# Side-chain replacements in a minibinder against an Alloalcanivorax YciI family protein

The surface covered by the binder, on a YciI family protein from Alloalcanivorax, combined a helical face, an adjoining strand and a loop leading into another helical segment. Two helices of the 88-residue minibinder lay across it. All structures and changes in binding described here came from a computer model that assessed predicted interfaces, and none was measured.

Target sequence: MDYICLVYVDENRLASLPRAERDTLLAKTCDYRQALITEQHYQWGQWLPSARLATTLRHRDGGLRLRDGAAVPGDRQLALVVLLRARDLDQALRLAAGLPLVRLGCVEVRPLSEPAPWSRQGDAQGREAFVD

Starting binder sequence: GLEEEMEGLEAILKILEKLLDKVEELLREAEAREEKVEPGSPEGREVRRIIRRLLIAQWKIQDAIMFIYEAMNEVRREMEEERRRRRR

Folding the sequences together gives this model.
Amino acid sequence: MDYICLVYVDENRLASLPRAERDTLLAKTCDYRQALITEQHYQWGQWLPSARLATTLRHRDGGLRLRDGAAVPGDRQLALVVLLRARDLDQALRLAAGLPLVRLGCVEVRPLSEPAPWSRQGDAQGREAFVD
Amino acid sequence: GLEEEMEGLEAILKILEKLLDKVEELLREAEAREEKVEPGSPEGREVRRIIRRLLIAQWKIQDAIMFIYEAMNEVRREMEEERRRRRR
């Protein structure tokens, strides 16, 4: 079963680390990704740039509004997205806990088991009718 | 051989790390300038554009470093395989 892991980090803490520690963190992240690949857990992942580069778009009163910054303000910002294959949620959580960046923030894990109900074609037709 | 490939990758890694140091130095300098200018002024907007480009450069260099680590891991695995083959 597939699980999406959303890793949030405190960018100020990350930036304040000594350079040697940040280098070690990058190396450990690379090594852990390789371990996940070797054990066939790693499906996809993307390292994101700083949330300082974000632009947020909101729909208000018939118009679109732009705002510099992340959609949700706060110390922790999305930094890494990883798609894992795991037997169950317990395994997915153990794998996600090993991601080195989690020490600087947190990780949110969601199962990607079945399409959301709003993406299914009519319930009267049965579950085989999917909207892809 | 494989030892020469590893030496080359290590040299590239050192260059990338030096580039990252320089980018972060420029970023700190730009941030210091940003504190001294009016945010909505032409100068303030120019400094913000510079900061955004430096943040992108930082991210790209970090990404390149990760790819070099992966290549080094591949070479290490091949070196271990060669050592096993020679001991047969």

On the target, L26, C30, W47, L48, P49 and L53 offered nonpolar surface, bordered by the charged R19, R22, D23, D31, R33, R52 and D68. The binder's first helix faced mainly arginines, and its second ran along the nonpolar stretch. Each variant was compared with the parent sequence, meaning the best design up to that point. Replacements always refer to the binder.

## 1. Variant D21G, E24Q, Y69F

Predicted binding was weaker with D21G, E24Q and Y69F, and the variant was dropped. The binder's D21 and E24 had formed salt bridges with target R19 and R22, while its Y69 lay against target A27 and C30. The model could not place the variant reliably, but losing two negative charges opposite arginines was a plausible cause.

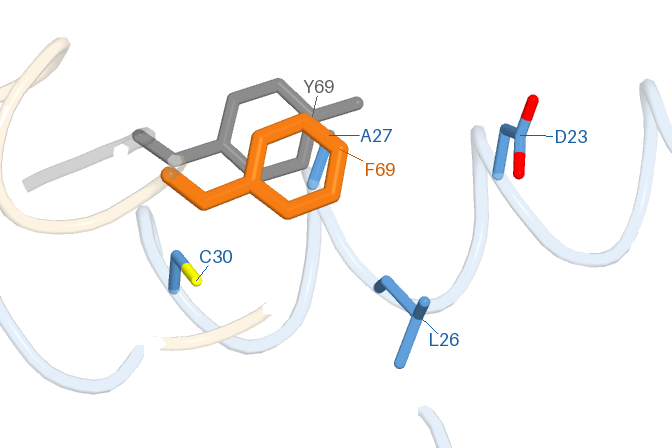
Y69F near target D23, L26, A27 and C30, with the old side chain gray, the new one orange and target residues blue, as in all close-ups. Dashes in these pictures mark polar contacts in a single prediction; the description keeps to bonds found in a majority of the models.

## 2. Variant R48L, Y69N

R48L with Y69N came out far behind in the prediction, leaving the parent sequence in place. Leucine could not reproduce the salt bridge from binder R48 to target D68, and asparagine offered much less surface than tyrosine to target A27 and C30. Either loss may have mattered, as the new binding geometry was uncertain.

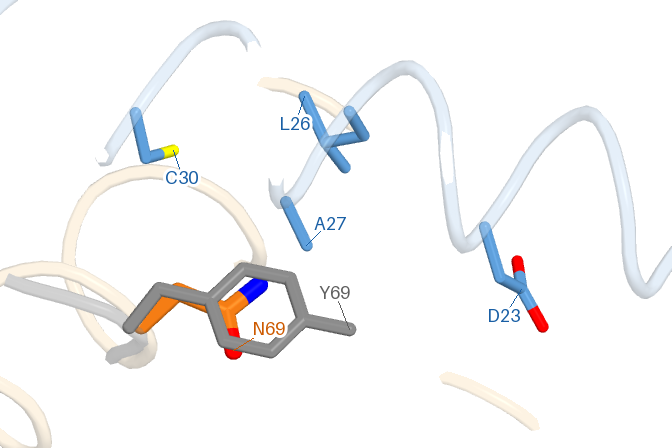
Y69N beside target D23, L26, A27 and C30.

## 3. Variant W59H, M66F

Together, W59H and M66F left predicted binding about the same and were not retained. Like tryptophan, the binder's H59 rested on target W47, L48 and P49 and hydrogen-bonded to the W47 backbone, suggesting that a smaller ring sufficed. Methionine at position 66 had touched target L26 and W47; phenylalanine kept L26 and exchanged W47 for T29, C30 and R33.

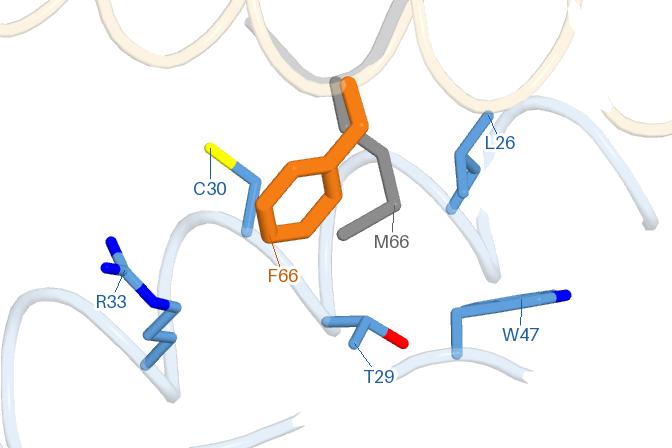
M66F among target L26, T29, C30, R33 and W47.

## 4. Variant I56G, W59M

The I56G, W59M variant was a much poorer predicted binder and was discarded. No dependable arrangement of the complex emerged. Glycine removed the side chain that had covered target L53 and tends to destabilize helices, while methionine lacked the ring and hydrogen-bond donor that binder W59 had presented to target W47.

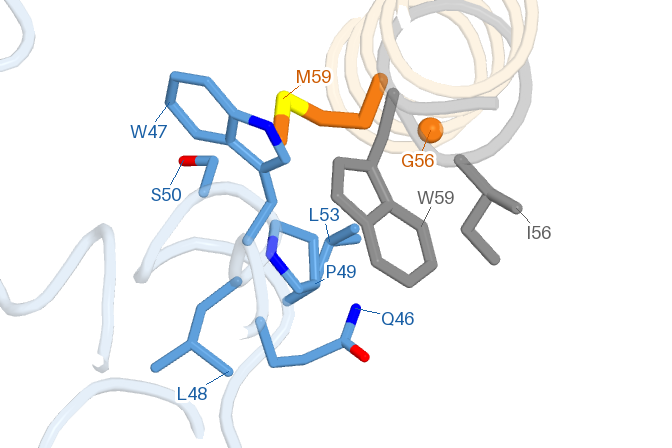
W59M and I56G near target W47, L48, P49 and L53.

## 5. Variant E31Y, L55E

E31Y and L55E were predicted to weaken binding greatly, so neither was kept. Binder E31 had paired with target R52, and binder L55 had nestled against target R52 and L53. Although the new contacts could not be established, removing a salt bridge while putting a charge on a nonpolar contact probably suited this patch badly.

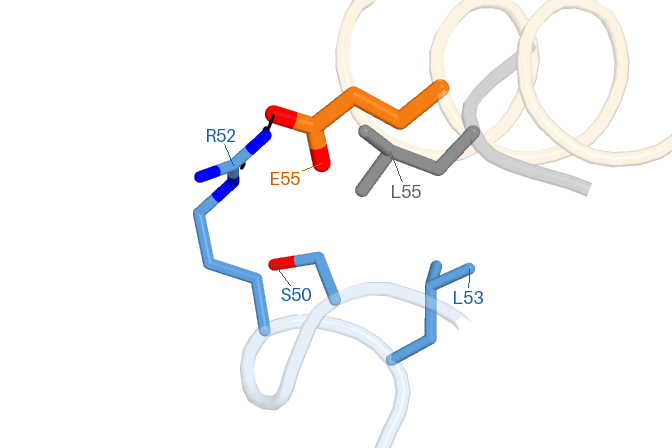
L55E beside target S50, R52 and L53.

## 6. Variant E31D, Q62H, M66W

With E31D, Q62H and M66W, predicted binding was stronger, and this variant became the parent sequence. Binder D31 preserved the salt bridge to target R52. Binder H62 settled on target L26 and W47, which glutamine had only grazed, and W66 kept methionine's contacts with both while adding T29, C30 and R33. Broader ring packing may have outweighed the loss of hydrogen bonds from binder E17 and W59 to the target backbone, though no replacement was isolated.

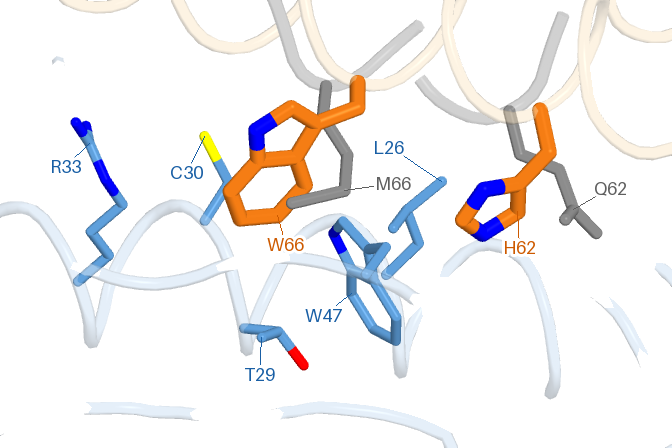
M66W and Q62H among target L26, T29, C30, R33 and W47.

## 7. Variant E24L, R52E

The pair E24L and R52E came out behind in the prediction and was set aside. Binder E24, by then bridging target R19 and R22, gave way to a leucine that merely leaned on R22. Binder R52 had brushed target L53 and D68, whereas glutamate packed on L53. Binder E17, L20 and D21 gained contacts with target R22, but packing on R19 and L26 was reduced, so the rearrangement apparently failed to compensate.

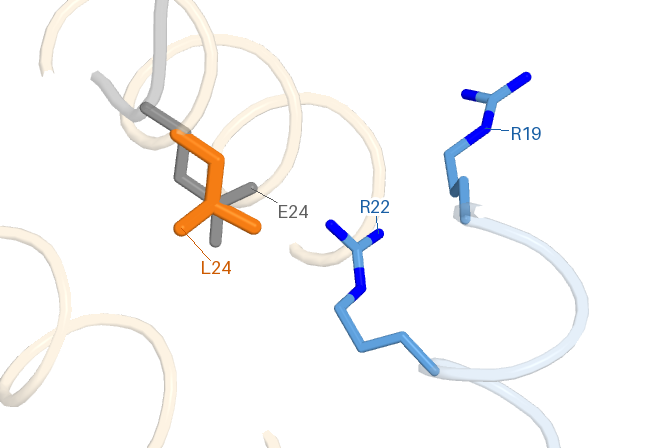
E24L beside target R19 and R22.

## 8. Variant L20F, L55V

Predicted binding was far weaker after L20F and L55V, which were not adopted. The binder's L20 had lain against target R19, and its L55 against target R52 and L53. Phenylalanine might have crowded the first site, and the shorter valine might have underfilled the second, but the modelled complex was too uncertain to tell.

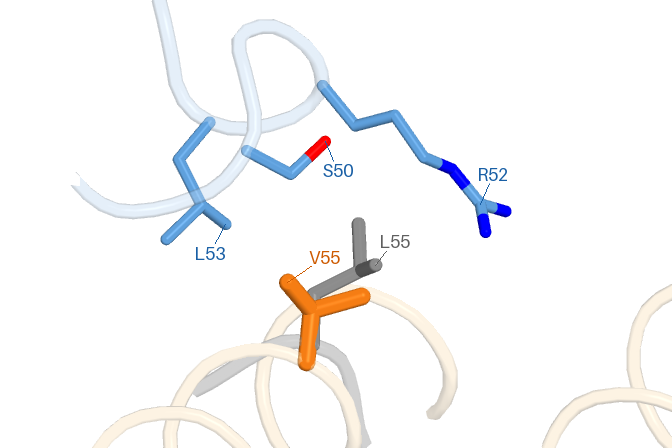
L55V near target S50, R52 and L53.

## 9. Variant D21E, W66F

D21E with W66F made a poorer predicted binder, and the parent sequence stood. Despite keeping the charge, binder E21 scarcely reached target R19, with which aspartate had formed a salt bridge. Binder F66 retained target L26, C30, R33 and W47 but lost T29. Side-chain dimensions therefore seemed to matter at one or both positions.

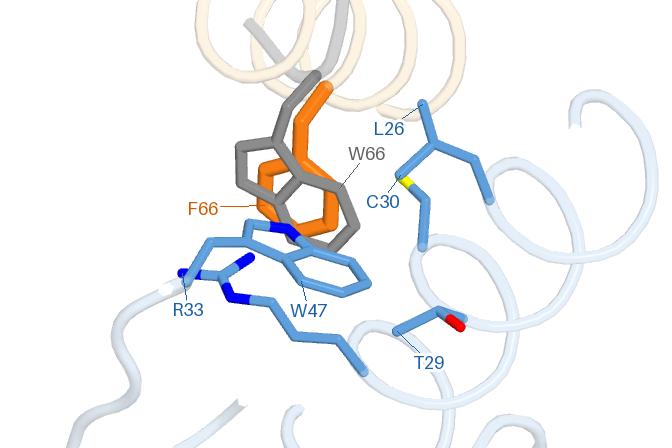
W66F among target L26, T29, C30, R33 and W47.

## 10. Variant W59H, D63M

W59H and D63M were predicted to strengthen binding, and both entered the parent sequence. Binder W59 had been resting on target L48 and P49, and histidine reached W47 as well. Binder D63 had lacked a stable partner, whereas methionine also lay on target W47, although binder H62 lost its contacts with L26 and W47. An uncharged, flexible side chain plausibly suited the target's indole ring better than a carboxylate.

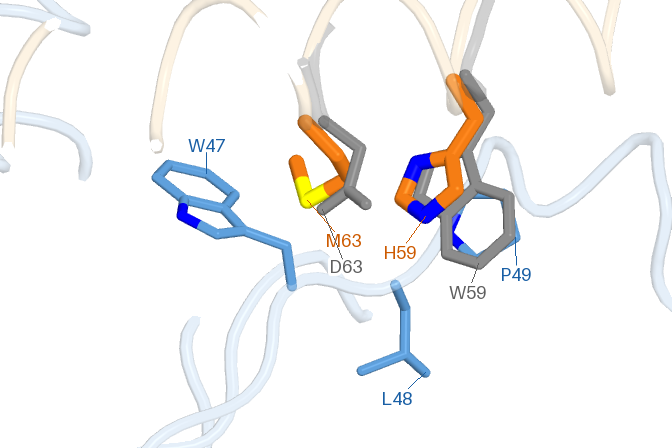
W59H and D63M beside target W47, L48 and P49.

## 11. Variant D21Y, M63R

D21Y combined with M63R fell far behind in the prediction and was rejected. Its position on the target was unresolved. Tyrosine removed the charge that had paired with target R19, and arginine put a charge where methionine had covered target W47; either could have been responsible.

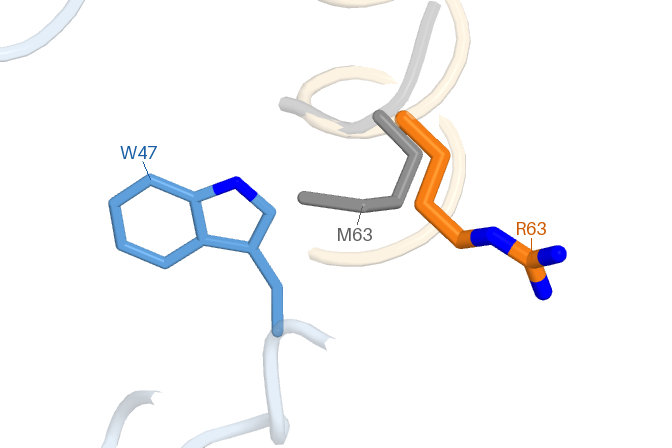
M63R near target W47, with the variant laid onto the earlier design's pose.

## 12. Variant R52K, W66P

Introducing R52K and W66P gave much weaker predicted binding, and the parent sequence was unchanged. Binder R52 had packed against target L53 and hydrogen-bonded to its backbone. Lysine kept the charge, but proline removed the large ring spanning target L26 to W47 and probably distorted the second helix. Without a trustworthy pose, this remained an inference.

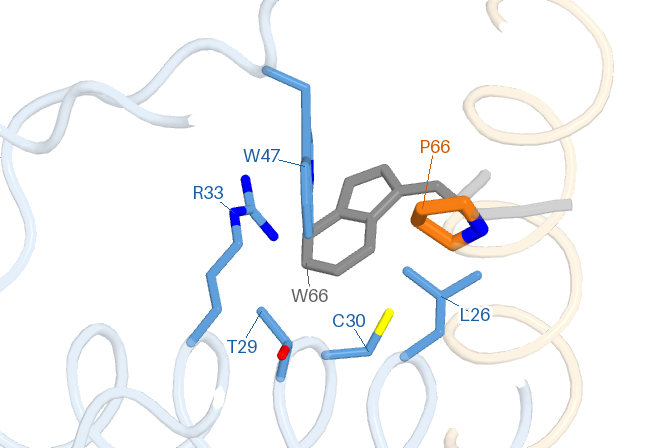
W66P near target L26, T29, C30, R33 and W47.

## 13. Variant E34R, W66D

A far poorer predicted binder resulted from E34R and W66D, and it too was discarded. The model settled on no clear placement. Binder E34 had only skimmed target R52, which an arginine might repel. Aspartate at position 66 substituted a small charged group for the broad ring over target L26, C30 and W47, probably a costly exchange.

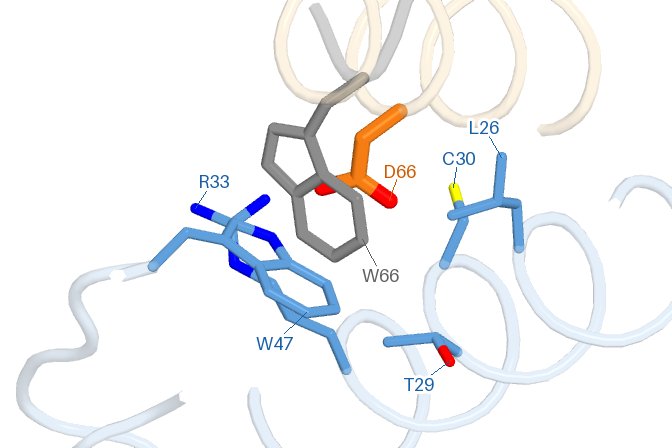
W66D near target L26, T29, C30, R33 and W47.

## 14. Variant I65V, E70A

I65V and E70A made little difference to predicted binding and were not carried forward. Binder V65 met target L26 as isoleucine had. Binder A70 gave up glutamate's salt bridge to target R33 and only grazed C30, suggesting that this charge pair was dispensable.

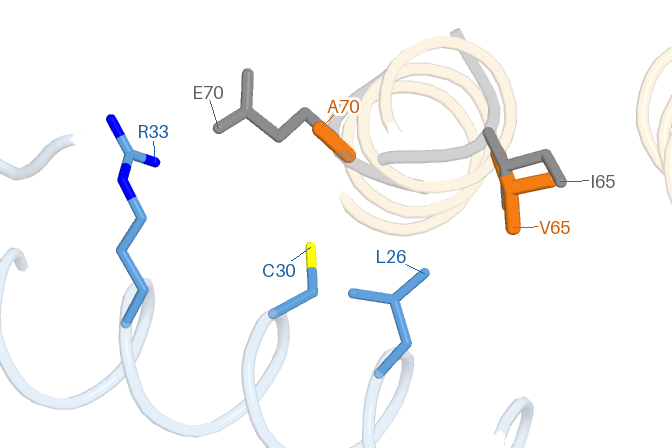
E70A and I65V beside target L26, C30 and R33.

## 15. Variant L20M, I65L

The L20M, I65L variant came out roughly level in the prediction, so the parent sequence remained. Binder M20 did not sustain leucine's contact with target R19, and L65 loosened on target L26. Meanwhile binder H62 regained target L26 and W47, and binder R77 met target Q34, perhaps balancing those losses.

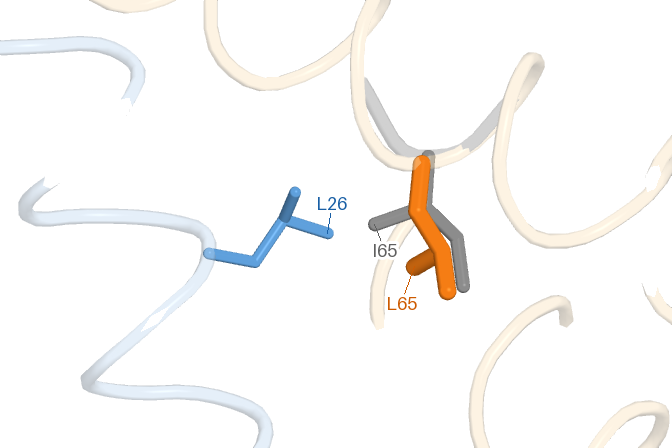
I65L beside target L26.

## 16. Variant D21N, D31N, L55F

D21N, D31N and L55F together were predicted to weaken binding sharply, and none was kept. At binder position 21, the salt bridge to target R19 became a hydrogen bond; at position 31, the bridge to target R52 dwindled to a marginal contact. Binder F55 added target S50 to leucine's contacts with R52 and L53. Neutralizing two acids was a likely cause, although the larger ring may also have contributed.

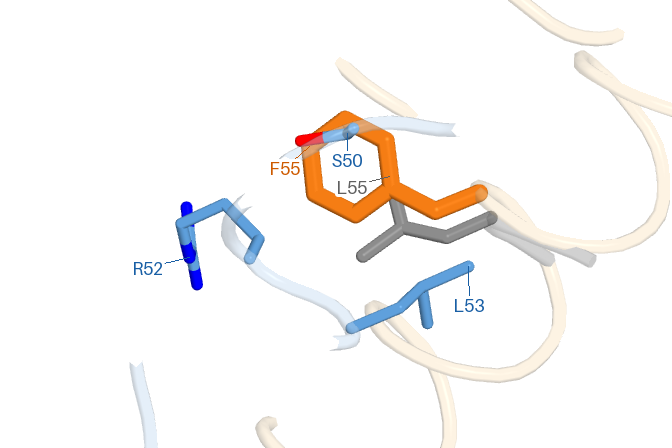
L55F beside target S50, R52 and L53.

## 17. Variant E17S, L20M

E17S with L20M was a better predicted binder and became the parent sequence. Binder E17 had sat near the like charge of target D23, whereas serine hydrogen-bonded to it. Binder M20 lay on target R19 as leucine had, and H62 recovered target L26 and W47. Since L20M had brought no gain alongside I65L, relief of repulsion was the likelier explanation, though it was not tested alone.

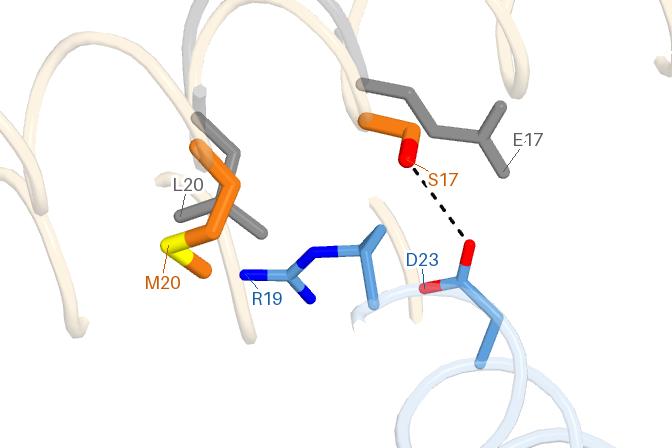
E17S and L20M near target R19 and D23.

## 18. Variant K18E, E70I

K18E and E70I came out ahead in the prediction and were adopted. Neither residue at binder position 18 held a lasting target contact, so contacts did not explain any effect there. Binder I70 exchanged the salt bridge to target R33 for packing on C30 and R33, and binder R77 gained target Q34, while S17 lost its hydrogen bond to target D23. Added nonpolar contact may have accounted for the gain.

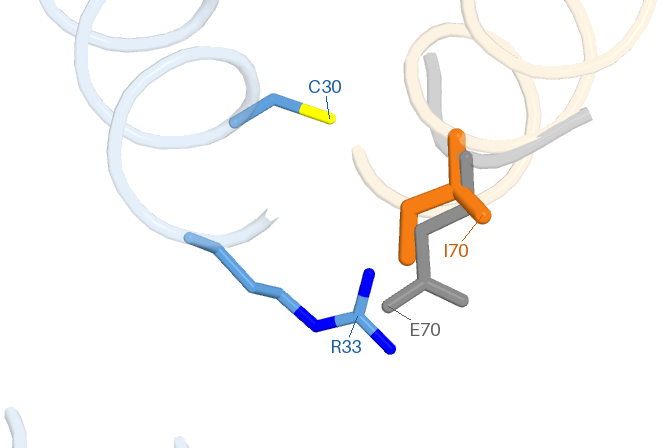
E70I beside target C30 and R33.

## The final design and the preferences of the target

Variant 18 was the best design overall, with far stronger predicted binding than the start and a confidently modelled interface. It carried E17S, K18E, L20M, E31D, W59H, Q62H, D63M, M66W and E70I.

Final binder sequence: GLEEEMEGLEAILKILSELMDKVEELLREADAREEKVEPGSPEGREVRRIIRRLLIAQHKIHMAIWFIYIAMNEVRREMEEERRRRRR

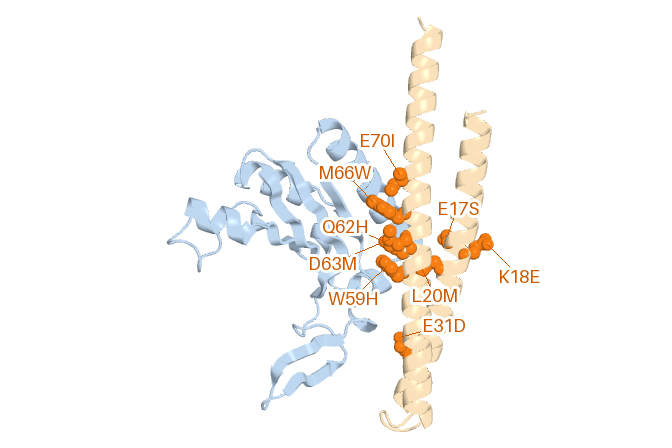
The whole final complex, with the target pale blue, the binder pale orange and side chains that differ from the start as orange spheres.

Because replacements were made in groups, the preferences at single positions remained inferences. The predictions favored a continuous ring-rich and aliphatic face on the binder's second helix. Binder W66 spanned target L26, T29, C30, R33 and W47, flanked by H62, I65, Y69 and I70. Binder H59 and M63 covered target W47, while L55 and I56 covered target L53. At the edge, binder N73 hydrogen-bonded to target D31.

On the binder's first helix, the predictions favored acids facing the target's arginines: D21 for R19, E24 for R19 and R22, and D31 for R52. They favored a small neutral residue at binder position 17, near target D23, and isoleucine over glutamate at position 70. They disfavored variants that neutralized the arginine-facing acids of the first helix, replaced L55 or Y69, put charges at positions 63 or 66, or introduced glycine or proline into the contacting helices.